Side-chain preferences of a minibinder against ribosomal protein uL23

A binder at this site must cover exposed hydrophobic side chains while accommodating nearby charges of both signs and loop backbone groups that would otherwise hydrogen-bond to water. The target is the large ribosomal subunit protein uL23 N-terminal domain-containing protein from Endopterygota, and the binder is a helical design of 66 residues. All structures and outcomes here are computed predictions, untested by experiment.

Target sequence: MSFIGYKWNAKVIKGPHGTRARKIRASVHFHRPRTLRPPRNPKYPRKSVPTRSRMDAYNIIKFPLTTEAAMKKIEDNNTLVFLVHTRANKHHIRAAVKKLYDINVAKVNTLIRPDGKKKAYVRLARDYDALDVANKIGII

Starting binder sequence: SEAMRIIEEMWDELYRAESIRELRALLRRAYRFREELKRAGEYYDAEIVESMITILKSKLKKKEMQ

Predicted complex (target, then binder):
Amino acid sequence: MSFIGYKWNAKVIKGPHGTRARKIRASVHFHRPRTLRPPRNPKYPRKSVPTRSRMDAYNIIKFPLTTEAAMKKIEDNNTLVFLVHTRANKHHIRAAVKKLYDINVAKVNTLIRPDGKKKAYVRLARDYDALDVANKIGII
Amino acid sequence: SEAMRIIEEMWDELYRAESIRELRALLRRAYRFREELKRAGEYYDAEIVESMITILKSKLKKKEMQ
């Protein structure tokens, strides 16, 4: 294969060269340049993270659960139990509950049920009573 | 899934229902759907419908006391 001596050539295509960072380095830098770099000045953000599926309060909180364990949580632990969107994190759930029921939340815990759906335990702040909220929702 | 779509639709109907007749009709639908889900082996979805039944009964009781 001819043309093999190519390796001593500066055309190292892929730098191993995550490491080279340092050398250029030496002084203050900014001497010049370097390779040619076009300005990175896009007109639009290129990482348009697809707007996360609109995680509004109605999409995040699906419905309350009324199992015996959930009712116990309301009575003993000042905690409401909801089925929530699987992609909702604790921040989404906290914001949704505050918006829907106009209450403050002390803590949110989540788990994934065996059927793949997400359950959220929403503990209310001490100045709010889960029994009152449950009655307003219709759980009790 | 098809079951969850139906469940979510029934929840919307539950929140919009205003008459005792509407609530009773929805309760009958919920009982039938729960049994259908149990027969199909969809026990987790049936549990969700059970929660809906509990709320329907509570709303009916409150309206019947007015």
């Amino acid at each position: 294969m001819s043309f093999i001596g190519y390796k001593w050539n500066a055309k190292v295509i892929k730098g191993p060269h995550g490491t080279r960072a340092r050398k250029i380095r030496a002084s203050v830098h900014f001497h010049r340049p370097r390779t040619l770099r076009p300005p990175r000045n896009p007109k639009y953000p290129r990482k348009s993270v697809p707007t996360r599926s609109r995680m509004d309060a109605y999409n995040i909180i699906k419905f309350p659960l009324t199992t015996e364990a959930a009712m116990k949580k309301i009575e003993d632990n000042n905690t409401l139990v909801f089925l929530v969107h699987t992609r909702a994190n604790k921040h989404h759930i906290r914001a949704a509950v505050k918006k829907l029921y106009d209450i403050n939340v002390a803590k949110v815990n989540t788990l994934i049920r065996p059927d793949g759906k997400k359950k959220a335990y929403v503990r209310l702040a001490r100045d709010y009573d889960a029994l009152d909220v449950a009655n307003k929702i219709g759980i009790i | 899934s098809e079951a969850m779509r139906i469940i979510e639709e029934m929840w919307d109907e539950l929140y919009r229902a205003e008459s005792i007749r509407e609530l009773r009709a929805l309760l009958r639908r919920a009982y039938r759907f729960r049994e259908e889900l149990k027969r199909a082996g969809e026990y987790y979805d049936a549990e969700i419908v059970e929660s809906m039944i509990t709320i329907l009964k509570s709303k009916l009781k409150k309206k019947e006391m007015q």

Binder helix 1 initially lies against target K62, F63 and P64, while helix 3 runs from target R113–K117, past T66, to the target's C terminus. Each variant is compared with its parent, the best design at that point.

Predicted affinity for the target is reduced after D45E/S58V. In the parent, binder D45 forms a salt bridge with target K117 close to the like-charged D115, and binder S58 hydrogen-bonds to the backbone of target I140. Valine cannot make that side-chain bond, but the variant has no reliable pose and neither mutation can be singled out. The starting design remains the parent.

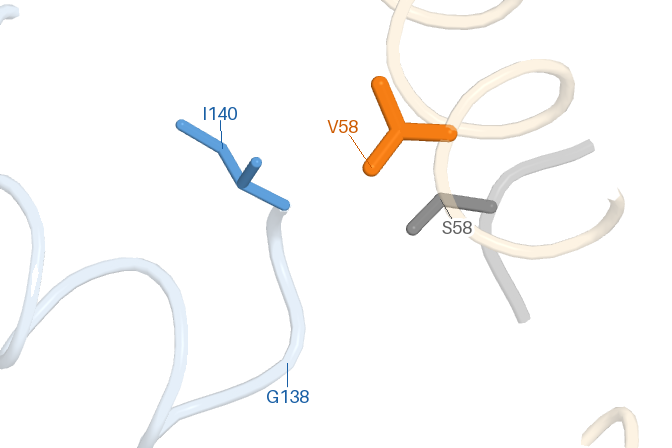
S58V beside target G138 and I140, with the old side chain in gray, the new one in orange and target residues in blue. Dashes in these pictures mark polar contacts in a single prediction; only those that persist from model to model count as bonds in the text.

Taken on its own, I48D is predicted to favor binding. The isoleucine rests on target F63, L83 and K117. Aspartate keeps the F63 contact and forms salt bridges with target R113 and K117, while binder E47 loses its bridge to R113. A carboxylate seems to suit this border between hydrophobic and basic surfaces, and I48D is carried forward.

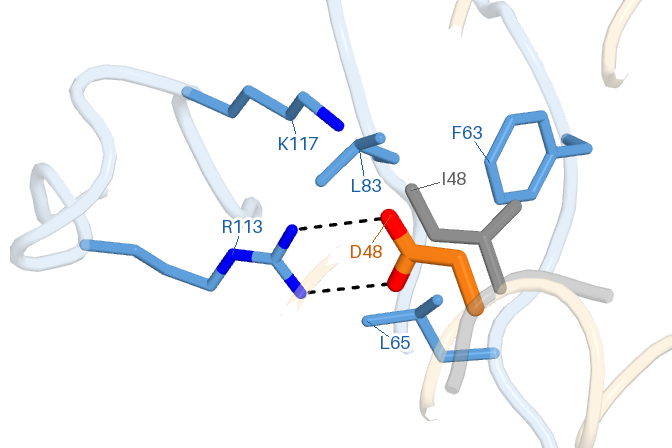
I48D among target F63, L65, L83, R113 and K117.

The sequence containing Y44D is predicted to bind far more loosely and is discarded. Binder Y44 lies across target R113, P114 and D115, whereas the variant cannot be placed with confidence. Removing a broad ring and bringing negative charge toward D115 are both plausible costs.

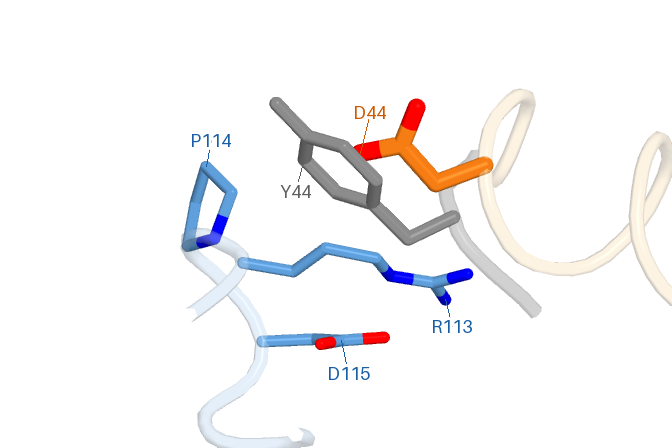
Y44D with target R113, P114 and D115.

Computed affinity after W11F is essentially unchanged. Tryptophan touches target F63 and P64, and phenylalanine reaches only F63, suggesting that the smaller ring supplies the contact that matters. The parent keeps W11.

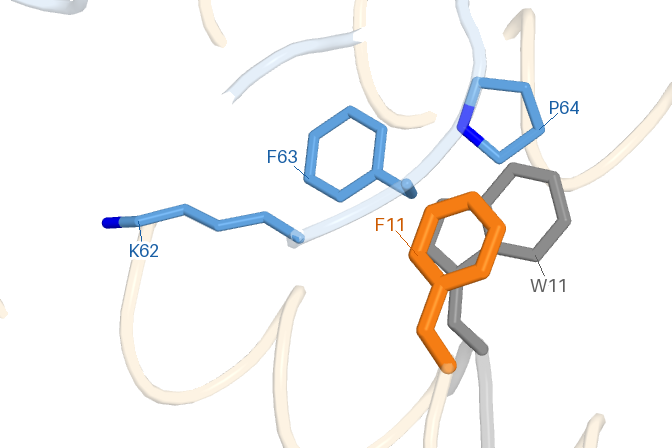
W11F with target K62, F63 and P64.

As a pair, W11F/D45Y appears to disfavor binding in the model and is not kept. Binder F11 again meets target F63, but Y45 only grazes target R113, D115 and K117, giving up the aspartate's bridge to K117. Binder D48 also loses its K117 bridge, and binder I55 leaves target I139. Since W11F alone is neutral, D45Y is the likelier cause in this background.

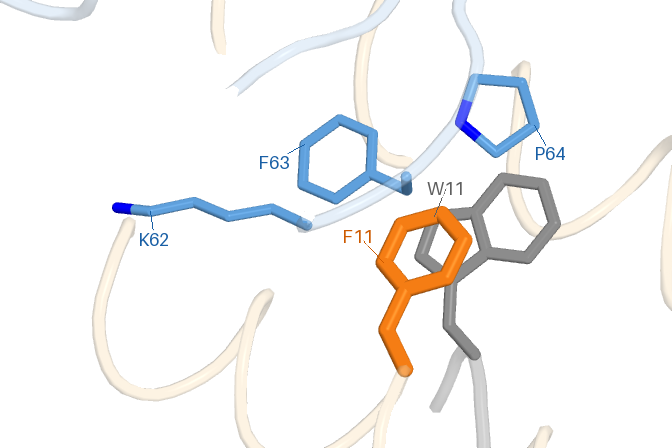
W11F, from W11F/D45Y, beside target K62, F63 and P64.

The sequence containing W11F/Y44D is expected to bind more loosely, so the parent stands. Binder F11 touches target K62 and F63, and D44 replaces the tyrosine's packing with a like charge near target D115. Binder I55 loses target T66 and I139, although S58 gains contact with target G138. The single mutations point to Y44D as the liability.

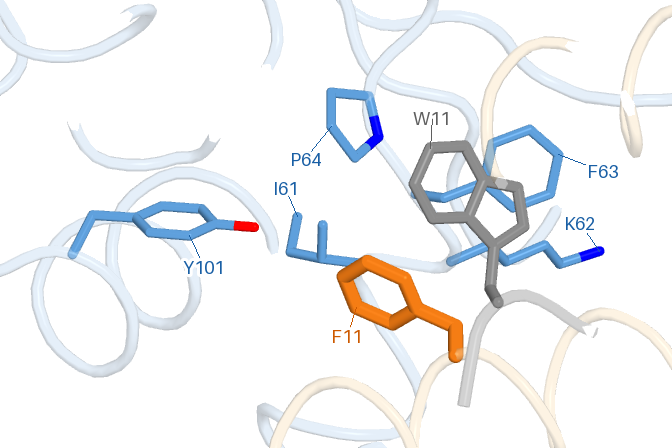
W11F, from W11F/Y44D, with target I61, K62, F63, P64 and Y101.

Modelled affinity after E8L/S51D/K62G is greatly reduced, and the variant is dropped. In the parent, binder E8 pairs with target K62, binder S51 fits against target L65 and T66 and bonds to the T66 backbone, and binder K62 bonds to target N135. The mutations put all these polar contacts at risk, but no dependable pose emerges and their effects cannot be separated.

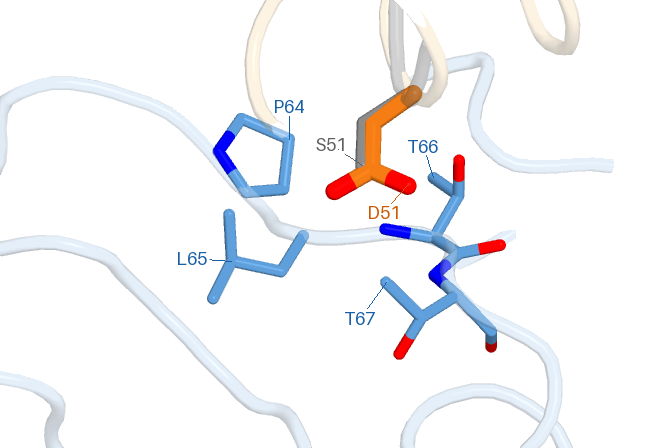
S51D, overlaid on the parent's pose, with target P64, L65, T66 and T67.

Taken together, S58V/K62R is predicted to favor binding and gives the new parent. Valine trades the serine's hydrogen bond for packing against target G138 and I140. Arginine keeps the lysine's bond to target N135 and also engages its backbone, as a guanidinium group with several donors can. Binder M4 additionally reaches target K62. Either mutation or both may account for the gain.

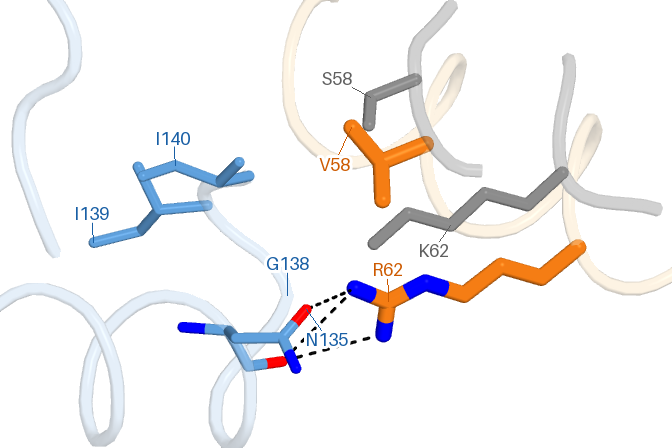
S58V and K62R with target N135, G138, I139 and I140.

The sequence containing T54N binds more tightly in the prediction and is carried forward. Threonine both packs against and hydrogen-bonds to target T66, while asparagine retains only a hydrogen bond. Binder I55 and V58 also lose contact with target P64 and G138, respectively. These contacts do not explain the improvement.

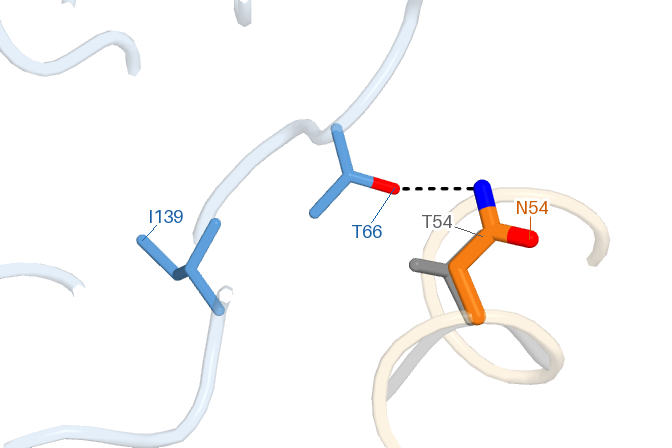
T54N with target T66 and I139.

Predicted affinity after Y44D in this newer parent is sharply reduced, and Y44 stays. Packing across target R113, P114 and D115 gives way to a carboxylate near D115, consistent with lost surface coverage compounded by repulsion.

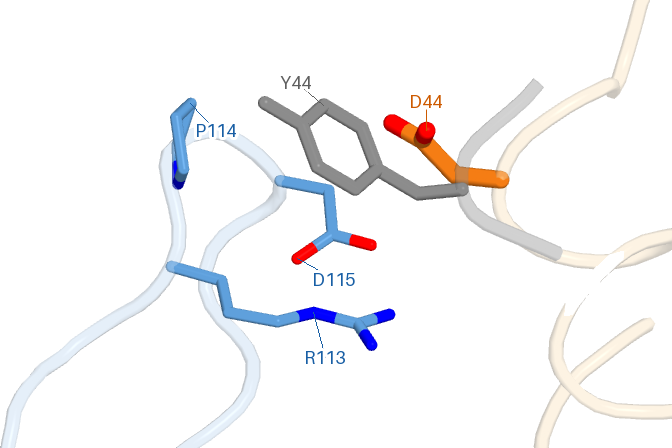
Y44D beside target R113, P114 and D115.

In combination, Y44D/K59R is computed to disfavor binding strongly and is set aside. Binder D44 again faces target D115 without the ring's packing. Binder K59 has no stable contact, and arginine only brushes target I137, while binder I55 regains target P64. Y44D alone is similarly damaging, so little can be inferred about K59R.

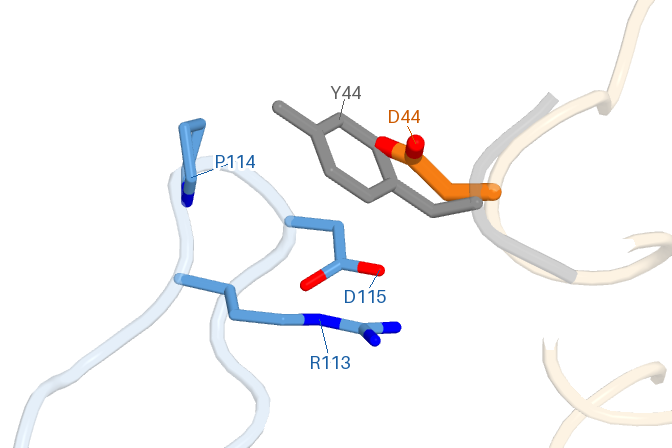
Y44D, from Y44D/K59R, with target R113, P114 and D115.

The sequence containing Y44S is predicted to bind more loosely and is not retained. Serine hydrogen-bonds to target R113 and D115 and packs against D115, but no longer covers P114. A loss even without added charge suggests that the tyrosine's broad surface is valuable in itself.

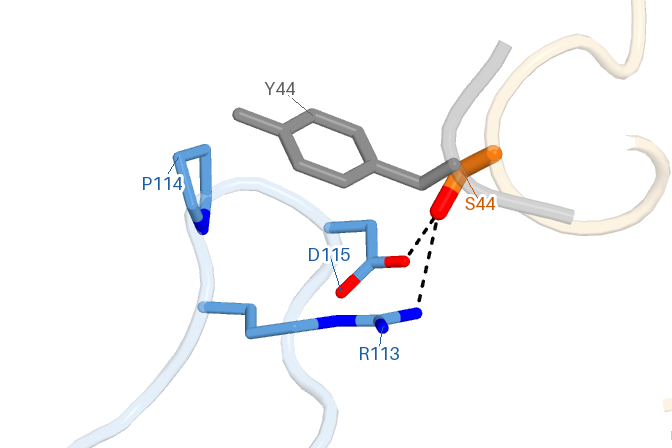
Y44S with target R113, P114 and D115.

Computed affinity after S1D/W11F is improved, and both mutations enter the parent. Binder S1, in a loop, has no persistent contact, whereas D1 forms a salt bridge with target K117, which binder D45 and D48 cease to bridge. Binder F11 keeps target F63 and loses P64. The earlier neutrality of W11F suggests a benefit from the new pairing, but S1D is not tested alone.

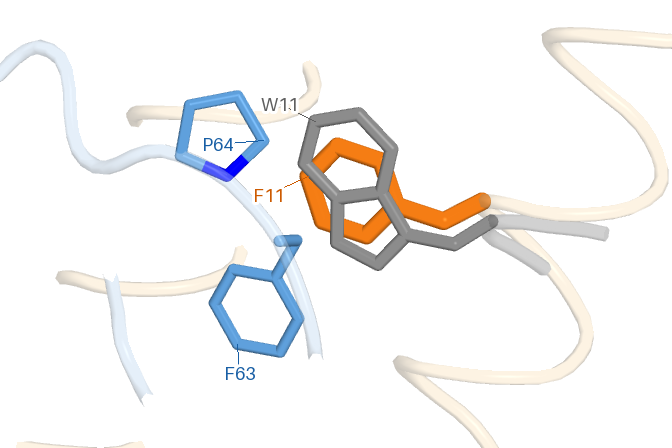
W11F, from S1D/W11F, with target F63 and P64.

Jointly, D1Q/I7V appears to disfavor binding in the model, leaving the parent in place. Glutamine loses the bridge to target K117, and binder D48 now lies near the like-charged target D115. Valine, like isoleucine, touches target F63. The lost charge pair is a plausible cause, though the shorter side chain at position 7 may contribute.

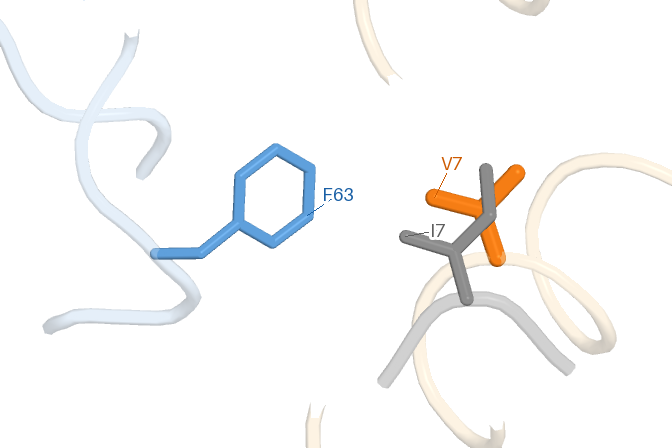
I7V with target F63.

The sequence containing I7W/S51Y is expected to bind much more loosely and is discarded. Binder I7 sits against target F63, and S51 approaches target T66 closely enough to bond through its own backbone. Large rings may not fit these spaces, although the variant yields no trustworthy pose to confirm crowding.

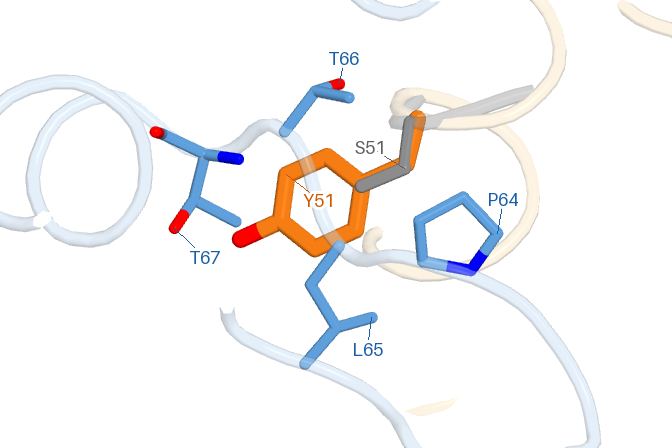
S51Y, overlaid on the parent's pose, with target P64, L65, T66 and T67.

Modelled affinity after F11Y/Y44K/S51N is greatly reduced, and the parent is retained. The mutations add a hydroxyl to the ring on target F63, remove the ring covering target P114 and enlarge the serine beside target T66. Placement of the variant is uncertain, so no single cause is established, though every other replacement of Y44 also fares poorly.

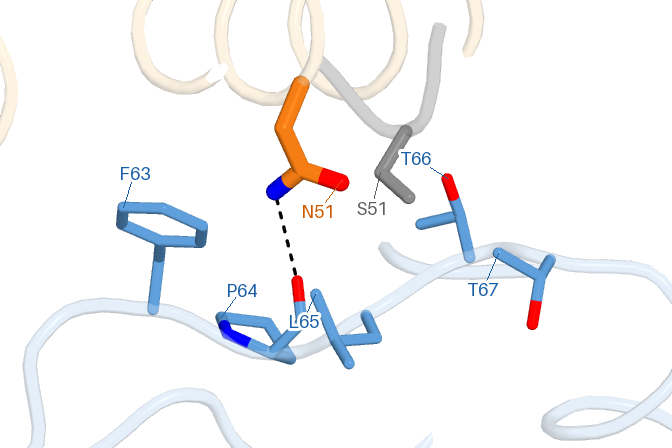
S51N with target F63, P64, L65, T66 and T67.

Taken as a set, Y15F/D45Y/K59R is predicted to favor binding and is adopted. Binder Y15 only skims target P64, whereas the less polar F15 packs against P64 and I139. Binder Y45 removes a like charge near target D115 and lies against K117. Binder R59, unlike the unengaged lysine, hydrogen-bonds to the backbone of target I137 and G138. Binder I55 gains target I139, and N54 loses its bond to target T66. Credit cannot be divided, but D45Y may be easier to accommodate than before because D45 no longer has a salt bridge to lose.

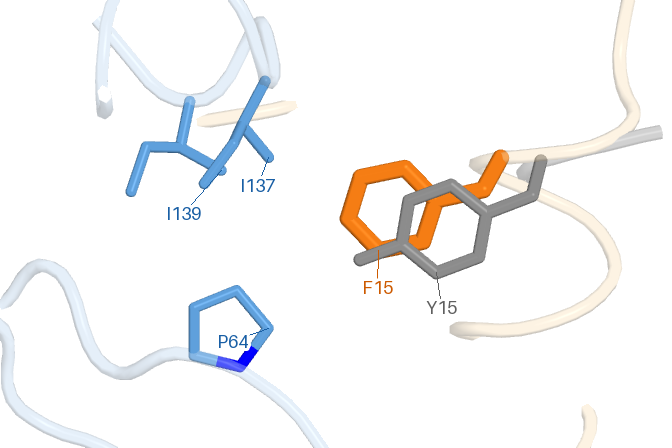
Y15F with target P64, I137 and I139.

This variant is the best design overall, with a confidently modelled interface and far better predicted binding than the start. It carries S1D/W11F/Y15F/D45Y/I48D/T54N/S58V/K59R/K62R.

Final binder sequence: DEAMRIIEEMFDELFRAESIRELRALLRRAYRFREELKRAGEYYYAEDVESMINILKVRLKRKEMQ

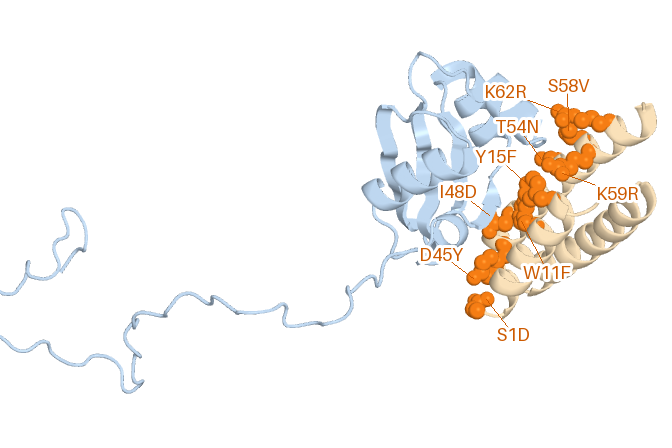
The final complex, with the target in pale blue, the binder in pale orange and side chains that differ from the start as orange spheres.

The predictions favor hydrophobic cover over target F63 and P64 from binder M4, I7, F11 and F15, with E8 paired to target K62. Either phenylalanine or tryptophan serves at position 11. Around target R113–K117, they favor tyrosine at binder position 44 and aspartate at 48, while an acid at 1 and tyrosine at 45 have support only in combinations. Small, hydrogen-bonding S51 fits against target T66, with asparagine preferred to threonine at binder position 54. At the target's C terminus, the favored design packs with I55 and V58 and offers R59 and R62 to the exposed backbone. The predictions argue against replacing Y44, especially with an acid facing target D115. More tentatively, since the evidence comes from combined mutations, they discourage larger or charged residues at binder position 51 and removal of the polar contacts at the rim of the interface.